Interviewer: The target is a DUF2513 domain-containing protein from Paracoccus aminophilus: MKLDMELVRDILLWIEENQVTPRAEIDDIPIAGKTDVEIGYHVALLCQAGFLDASLEEVTGTDGEDYLIYTVRTIWMTGHDLLDNLRSKSALDEAVALAASAGKGGLISVYKALQDSAVAAMIAYAAARIRGT

The starting binder is an antibody Fv: VH: QVQLVESGAEVKKPGSSVKVSCKASGGTSSSSVLSWVRQAPGQGPEWMGGIHLKYKAAKYAPKFQGRVTITADDFAGTVYMELSSLRSEDTAMYYCAKRESPSTYRGIAVWGKGTTVTVSS VL: QSVLTQPPSVSAAPGQKVTISCSGSSSNKSIAYVSWYQQLPGTAPKLLIYDDDERPSGIPDRFSGSKSGTSATLGITGLQTGDEADYYCGTFEPSNFGGWVFGGGTKLTVL

A model of the two together, with the target as the first chain:
């Protein structure tokens, strides 16, 4: 299953908006146009990459099929940083391109590339302020 | 508001099985976990197991593993608990119960009225 | 494996306060996120406290919860005769299925 950076952003946004108390757990993240399998896969990627704290469980249903279920406790500080880097359309478009060009490029690799771009933009902004432009 | 209603009281002989149903009204999230909790006379509640309603995946307390089966029928809107090899110690009130969704708190907020299963020879 | 121990009974007069304790056997797995339930005679349990100290809507603030280490406490102030009930603590084991462990209960008598 391909890394979908729009879905990553939408998952983090949904959790941020819907975790109304710090202790609330989230066990259902409805994202329009996405399957439960896609959402669960990306929750798992976010956990494995250290952005999200959740309990993940592989279970065999009474129908004999295997499922991955989740209970999200919180977004880690790195997950908040990732989300902040994905809020702008230009950064999101960059993330989408990075994920597509790298094939199965890791979520961590995209995050590091977004951080590097953010640092470069801050340096350019600071340079412009010094010049008075 | 969600309401949970169990099937009617049952009297069973030792060695038989019982199947109790639970219907939810007022709607539940498809990601809800619905639990079965029993309470023998004069004792505290005892969690038996739960089922994830979206995936139909069940997990059981170790004490009941092998004797209890929890299933769900989305068409009927019903969850079932079957307890086999009944013995007198299984005489209890049986509740279906759940946490709130989609943001869940660590407490069982919704309880059915319960149904009695009596095991006597 | 968790075991929750409660005193079998407590009593107090109307208007007074009472506390009900709940103790777990602990290792590095403390009793996480304690809940408290009231059970009036002939009724299902009713959630009073969740997440150690939070009240659901409709529960008056004379019911309070606290936790310290492996011990939790339900406090009831301004006792009323209608508070005469059995009270249970519960804890949540880490599981997406909400594996629950309950105490044996405490009978509150309002004299």
């Amino acid at each position: 299953m391909k890394l979908d950076m729009e879905l990553v952003r939408d998952i983090l946004l949904w959790i941020e908006e819907n975790q109304v108390t710090p202790r609330a757990e989230i066990d259902d993240i409805p994202i329009a146009g996405k399957t439960d399998v896609e959402i669960g896969y990306h929750v798992a990627l976010l956990c494995q990459a250290g952005f999200l704290d959740a309990s993940l469980e592989e279970v065999t249903g009474t129908d004999g099929e295997d499922y991955l279920i989740y209970t999200v406790r919180t977004i880690w500080m790195t997950g908040h940083d990732l989300l902040d880097n994905l809020r702008s359309k230009s950064a999101l478009d960059e993330a989408v391109a990075l994920a597509a060009s790298a094939g199965k490029g890791g979520l961590i690799s995209v995050y590091k590339a977004l951080q590097d771009s953010a640092v470069a933009a801050m340096i350019a902004y600071a340079a412009a302020r010094i010049r008075g432009t | 508001q969600v309401q949970l209603v169990e099937s009617g009281a049952e009297v069973k002989k030792p060695g038989s099985s019982v199947k109790v149903s639970c219907k939810a009204s007022g709607g539940t999230s498809s990601s809800s976990v619905l639990s079965w909790v029993r309470q023998a006379p004069g004792q505290g509640p005892e969690w038996m197991g739960g089922i994830h309603l979206k995936y139909k995946a069940a997990k059981y307390a170790p004490k009941f593993q092998g004797r209890v089966t929890i299933t769900a029928d989305d068409f009927a809107g019903t969850v079932y608990m079957e307890l086999s090899s009944l013995r007198s110690e299984d005489t209890a009130m049986y509740y279906c119960a759940k946490r709130e969704s989609p943001s869940t708190y660590r407490g069982i907020a919704v309880w059915g009225k319960g149904t009695t299963v009596t095991v006597s020879s | 494996q968790s075991v929750l121990t409660q005193p079998p009974s407590v009593s107090a007069a109307p208007g007074q306060k009472v506390t009900i304790s709940c103790s777990g056997s602990s290792s590095n797995k403390s009793i996480a996120y304690v809940s408290w339930y009231q059970q009036l005679p002939g009724t299902a349990p009713k959630l009073l406290i969740y997440d150690d100290d939070e009240r659901p809507s409709g529960i008056p603030d004379r019911f309070s919860g606290s936790k310290s280490g492996t011990s939790a406490t339900l406090g009831i102030t301004g006792l009323q005769t209608g508070d005469e009930a059995d009270y249970y603590c519960g804890t949540f084991e880490p599981s997406n299925f909400g594996g629950w462990v309950f105490g044996g209960g405490t009978k509150l008598t309002v004299l």

How does it sit?

Designer: Every structure here is a prediction, and every outcome is computed from those structures rather than measured. Numbering runs sequentially along each chain, with H: marking heavy, L: light, and no prefix the target.

CDR-H3 and CDR-L2 meet a target loop, where H:R99 and H:R106 pair with E25, and L:D53 with R23. CDR-H2 and CDR-L3 cover the strands bearing V59, Y67 and I69. This design is our first baseline.

Interviewer: What happens with H:K54V/L:F92A?

Designer: It is predicted to diminish binding. H:K54 forms salt bridges to D28 and D36, which valine cannot, while L:F92 only grazes E25. The lost charge is a plausible cause, but the variant has no reliable pose to inspect.

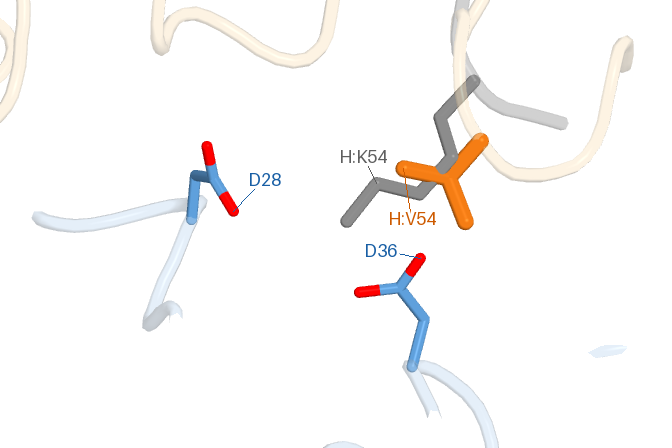
H:K54V near D28 and D36, with the old side chain gray, the new one orange and target residues blue. Throughout, dashed lines are the polar contacts of just the one model drawn; some don't hold up in repeat predictions, and the text doesn't count them.

Interviewer: And H:Y55E/H:S103T?

Designer: That pair ranks lower. H:Y55 rests against Y67 and I69, whereas H:S103 hardly reaches E25. No dependable pose emerges, but I suspect a carboxylate poorly replaces a ring on that hydrophobic patch.

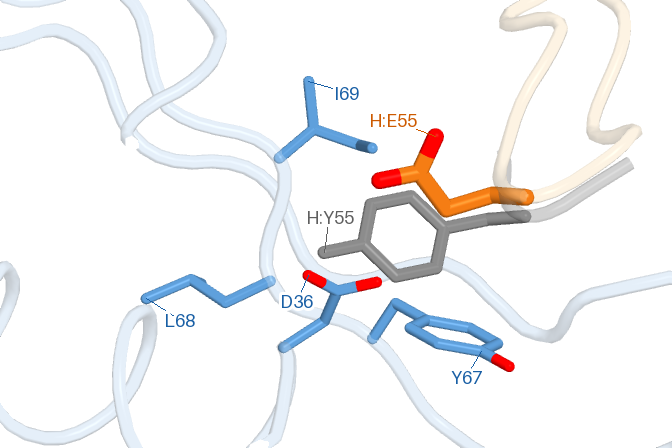
H:Y55E with D36, Y67, L68 and I69.

Interviewer: How about H:S29F/L:F97L?

Designer: It ranks about level, so the baseline stays. Position H:29 goes from brushing D28 to having no stable contact. Leucine at L:97 keeps I69 but gives up phenylalanine's packing on E57 and V59, suggesting that a smaller hydrophobic group is tolerable.

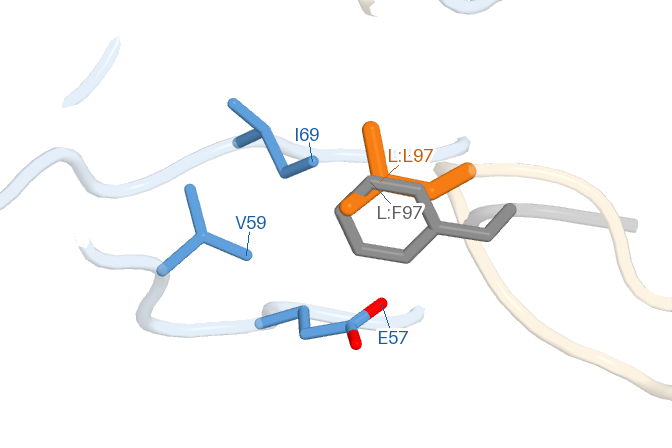
L:F97L beside E57, V59 and I69.

Interviewer: What does H:K54V/H:Y55S do?

Designer: It underperforms in silico. The substitutions remove both the charge facing D28 and D36 and the ring covering Y67 and I69. The placement becomes uncertain, and either loss could be responsible.

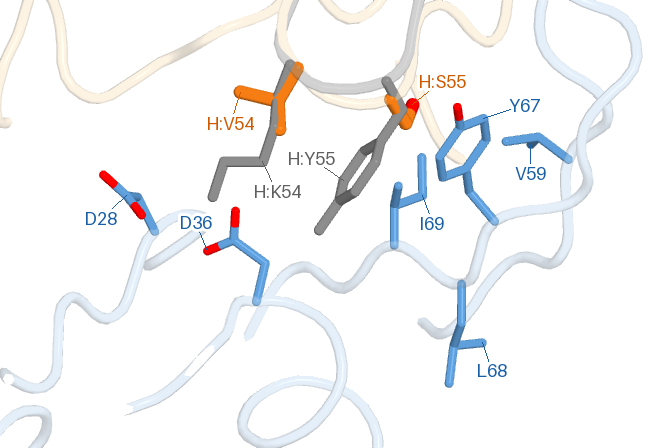
H:K54V/H:Y55S overlaid on the baseline pose near D28, D36, Y67 and I69.

Interviewer: Where does H:A57L/H:S103Y land?

Designer: It is expected to hurt. H:A57 lies against V59, and H:S103 at the fringe of E25. Both grow considerably, so crowding is possible, though there is no trustworthy pose to show it.

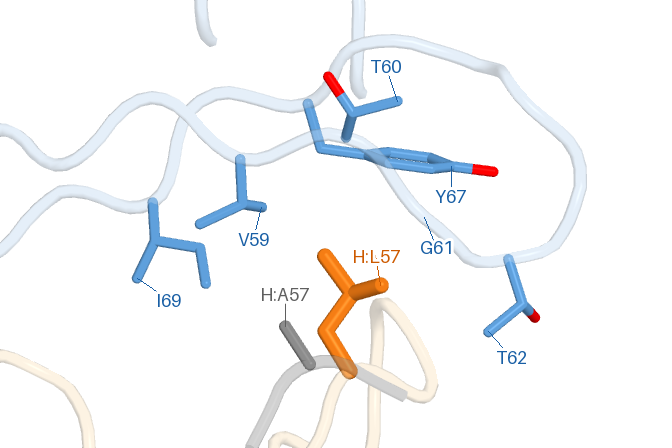
H:A57L with V59, T60, G61 and T62.

Interviewer: Take H:S31T/H:Y55D/L:S95D.

Designer: This is predicted to impair binding and leaves the pose unresolved. In the baseline, H:S31 hydrogen-bonds to D28, H:Y55 covers Y67 and I69, and L:S95 skims E57. Besides removing the ring, the substitutions add negative charge to an acidic neighbourhood, which may repel it.

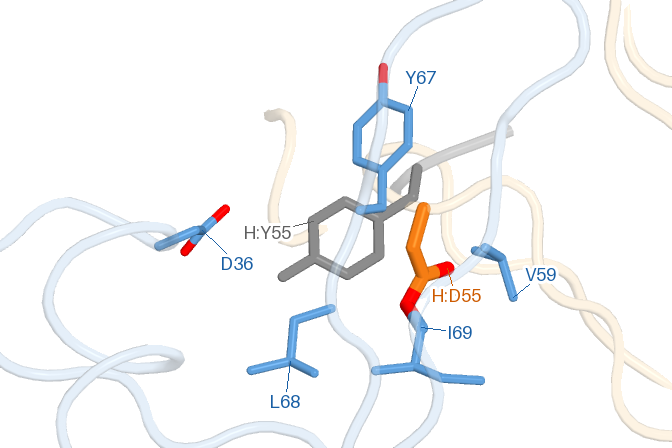
H:Y55D near D36, V59, Y67 and I69.

Interviewer: What of H:S31I/H:T104S?

Designer: It outperforms the baseline in silico and replaces it. Isoleucine at H:31 loses the contact with D28, while serine at H:104 preserves the backbone-to-backbone hydrogen bond with E25. Nearby, H:S32 gains a hydrogen bond to D27. The loops may settle differently, but neither substitution can take the credit alone.

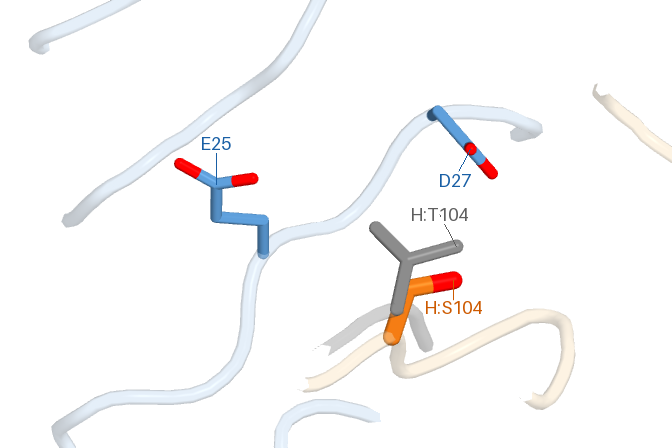
H:T104S beside E25 and D27.

Interviewer: How does L:D53S/L:N96K compare?

Designer: It ranks far lower, with no credible pose. Serine cannot keep the salt bridge from L:D53 to R23. L:N96 hydrogen-bonds to E57 and T71 and touches I69, a close fit that a long lysine might disrupt.

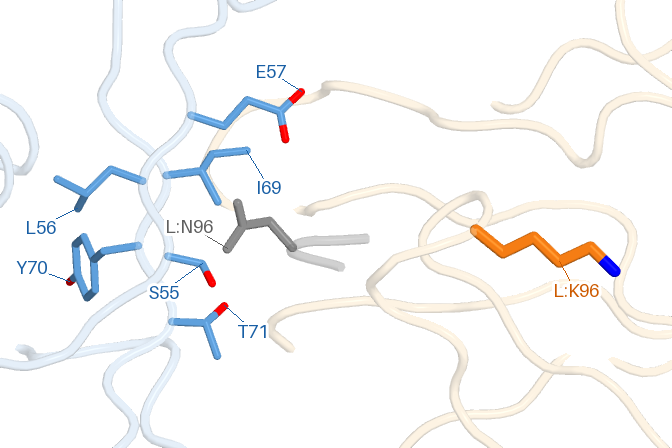
L:N96K overlaid on the baseline pose near E57, I69 and T71.

Interviewer: And the round with H:K59F/L:D51W?

Designer: It is predicted to diminish binding sharply. H:K59 pairs with E57, and L:D51 packs against R23 and hydrogen-bonds to it through the backbone. Bulky aromatics probably suit these polar sites badly, although the binder can no longer be placed with confidence.

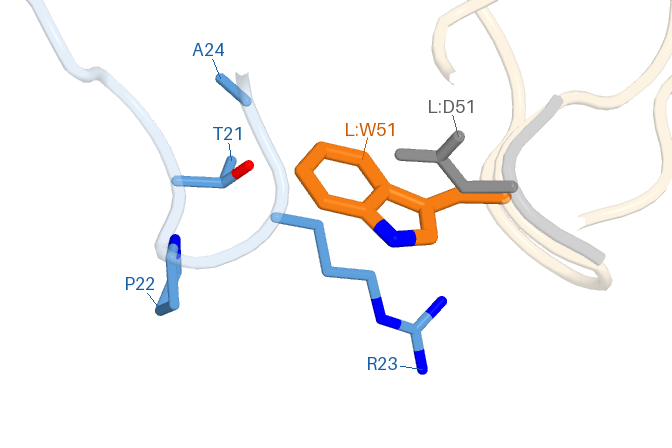
L:D51W overlaid on the baseline pose beside T21, P22, R23 and A24.

Interviewer: What comes of H:I31S/H:S103I/L:N96P?

Designer: The combination is predicted to improve binding and becomes the baseline. The restored H:S31 touches D28 again. H:I103 trades a hydrogen bond to the N18 backbone for packing on W14 and N18. L:P96 gives up the hydrogen bonds to E57 and T71, lying instead against S55, E57 and I69.

Elsewhere, H:Y55 gains a hydrogen bond to D36 and L:E54 meets R23, while H:S32 leaves D27 and H:P102 leaves W14. Nonpolar packing may outweigh the lost bonds, but these substitutions arrive together.

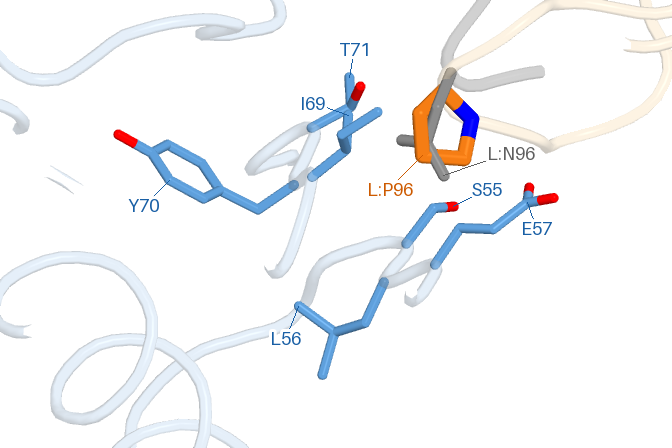
L:N96P against S55, E57, I69 and T71.

Interviewer: What about H:S29F/L:F97K?

Designer: It is expected to hurt badly, and no firm pose results. H:S29 has no lasting contact, while L:F97 covers E57, V59 and I69. Since H:S29F also appeared in the neutral round, albeit on another baseline, I suspect the lysine, which would put charge against hydrophobic side chains.

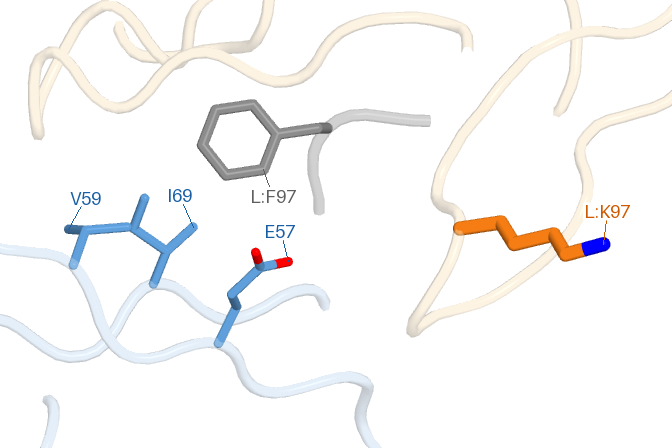
L:F97K overlaid on the baseline pose with E57, V59 and I69.

Interviewer: How does H:S104G/L:E54K fare?

Designer: It underperforms heavily in silico. H:S104 hydrogen-bonds to D27 and the E25 backbone, but glycine here only brushes E25. At L:54, a salt bridge to R23 gives way to neighbouring positive charges, which should repel. H:P102 also slips off D28, and H:I103 off W14.

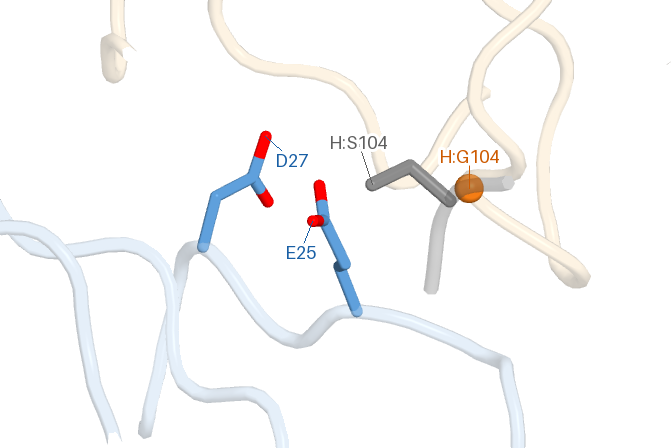
H:S104G near E25 and D27.

Interviewer: Consider H:Y55V/H:E100M/H:R106E.

Designer: That ranks much lower and lacks a convincing pose. Valine cannot reproduce the hydrogen bond from H:Y55 to D36, and offers less surface to V59, Y67 and I69. H:E100 only grazes D27. H:R106 pairs with E25 and bonds to the R23 backbone, so reversing its charge probably adds repulsion.

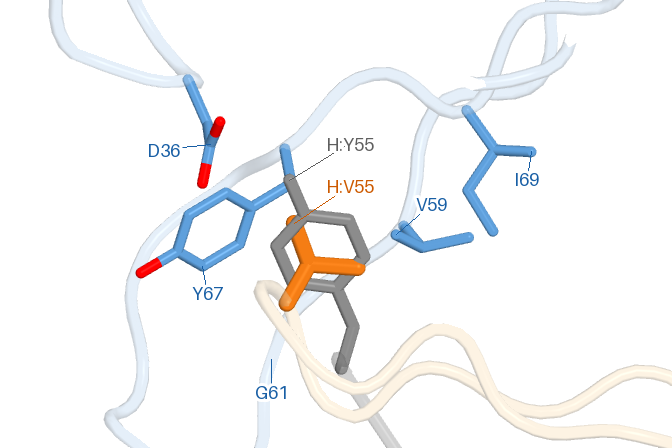
H:Y55V with D36, V59, Y67 and I69.

Interviewer: And H:Y55T/L:S95R/L:P96A?

Designer: It is predicted to impair binding severely. Threonine has a hydroxyl but lacks tyrosine's reach, and alanine offers less than proline to S55, E57 and I69. Arginine adds bulk where L:S95 scarcely meets S55 and E57. With the pose uncertain, thinner packing on the strands is only my inference.

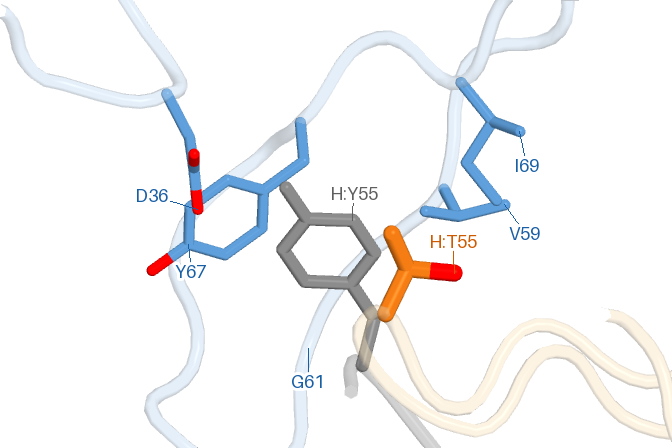
H:Y55T overlaid on the baseline pose near D36, V59, Y67 and I69.

Interviewer: What happens with H:S101M/L:Y33L?

Designer: This pair ranks far below the baseline, without a settled pose. H:S101 only brushes D27, as L:Y33 does R73, so the contacts don't explain the drop.

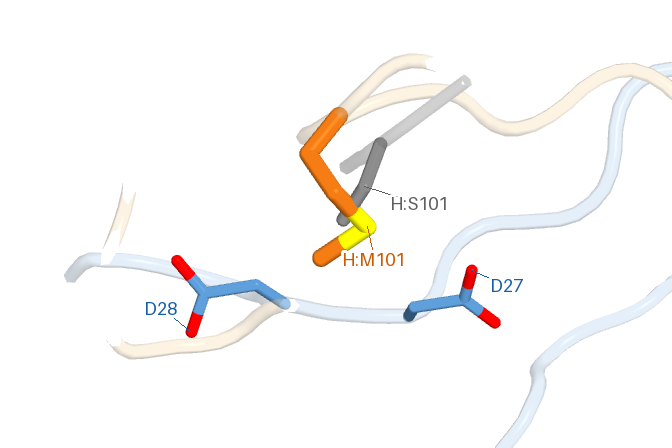
H:S101M beside D27 and D28.

Interviewer: What does H:S104G/L:F92S give?

Designer: It is predicted to boost binding and is carried forward. This time glycine keeps the backbone hydrogen bond to E25. It loses the one to D27, but H:S101 now bonds there, and H:S31 packs there too. Position L:92 gives up its faint touch on E25, and H:R106 loses the R23 backbone and sits near the like-charged R73.

Glycine is evidently compatible with a gain, which points toward L:E54K as the trouble in the earlier pairing. Neither of the present substitutions is isolated, though.

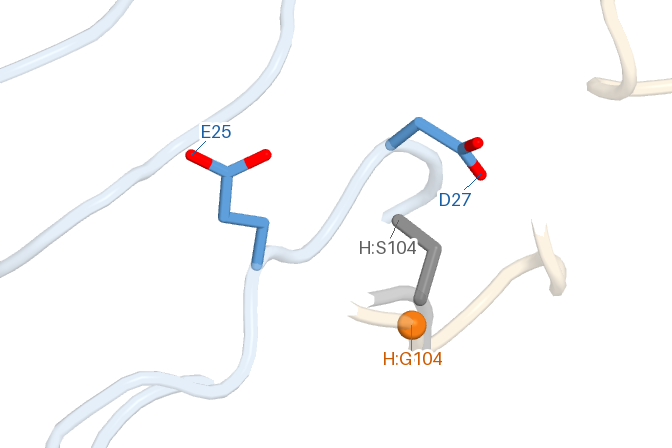
H:S104G with E25 and D27.

Interviewer: Which design is best overall?

Designer: That last one, carrying H:S103I/H:S104G/L:F92S/L:N96P relative to the start: VH: QVQLVESGAEVKKPGSSVKVSCKASGGTSSSSVLSWVRQAPGQGPEWMGGIHLKYKAAKYAPKFQGRVTITADDFAGTVYMELSSLRSEDTAMYYCAKRESPIGYRGIAVWGKGTTVTVSS VL: QSVLTQPPSVSAAPGQKVTISCSGSSSNKSIAYVSWYQQLPGTAPKLLIYDDDERPSGIPDRFSGSKSGTSATLGITGLQTGDEADYYCGTSEPSPFGGWVFGGGTKLTVL

It ranks far higher than the starting design, though its predicted interface is only moderately confident.

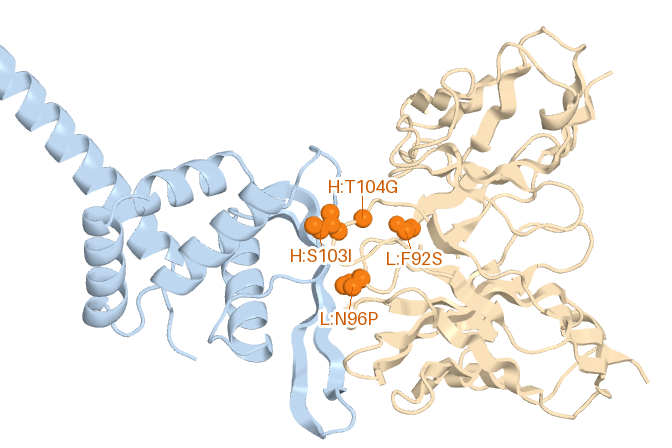
The final complex, with the target pale blue, the binder pale orange and side chains that differ from the start as orange spheres.

Interviewer: So what does this target want from a binder?

Designer: On the strands, the predictions favor hydrophobic cover for V59, Y67 and I69: tyrosine at H:55, alanine at H:57, proline at L:96, and phenylalanine or perhaps leucine at L:97. Around that, they favor complementary charges, with H:K54 facing D36, H:K59 facing E57, H:R99 and H:R106 near E25, and the acidic L:D51, L:D53 and L:E54 around R23.

In CDR-H3, they favor a small residue at H:104 whose backbone bonds to E25, serine at H:101 by D27, and isoleucine at H:103 against N18. They disfavor replacing the H:55 ring with small or acidic groups, putting charge on the hydrophobic patch, and removing or reversing the paired charges. Because the substitutions always come in groups, each of these preferences remains an inference.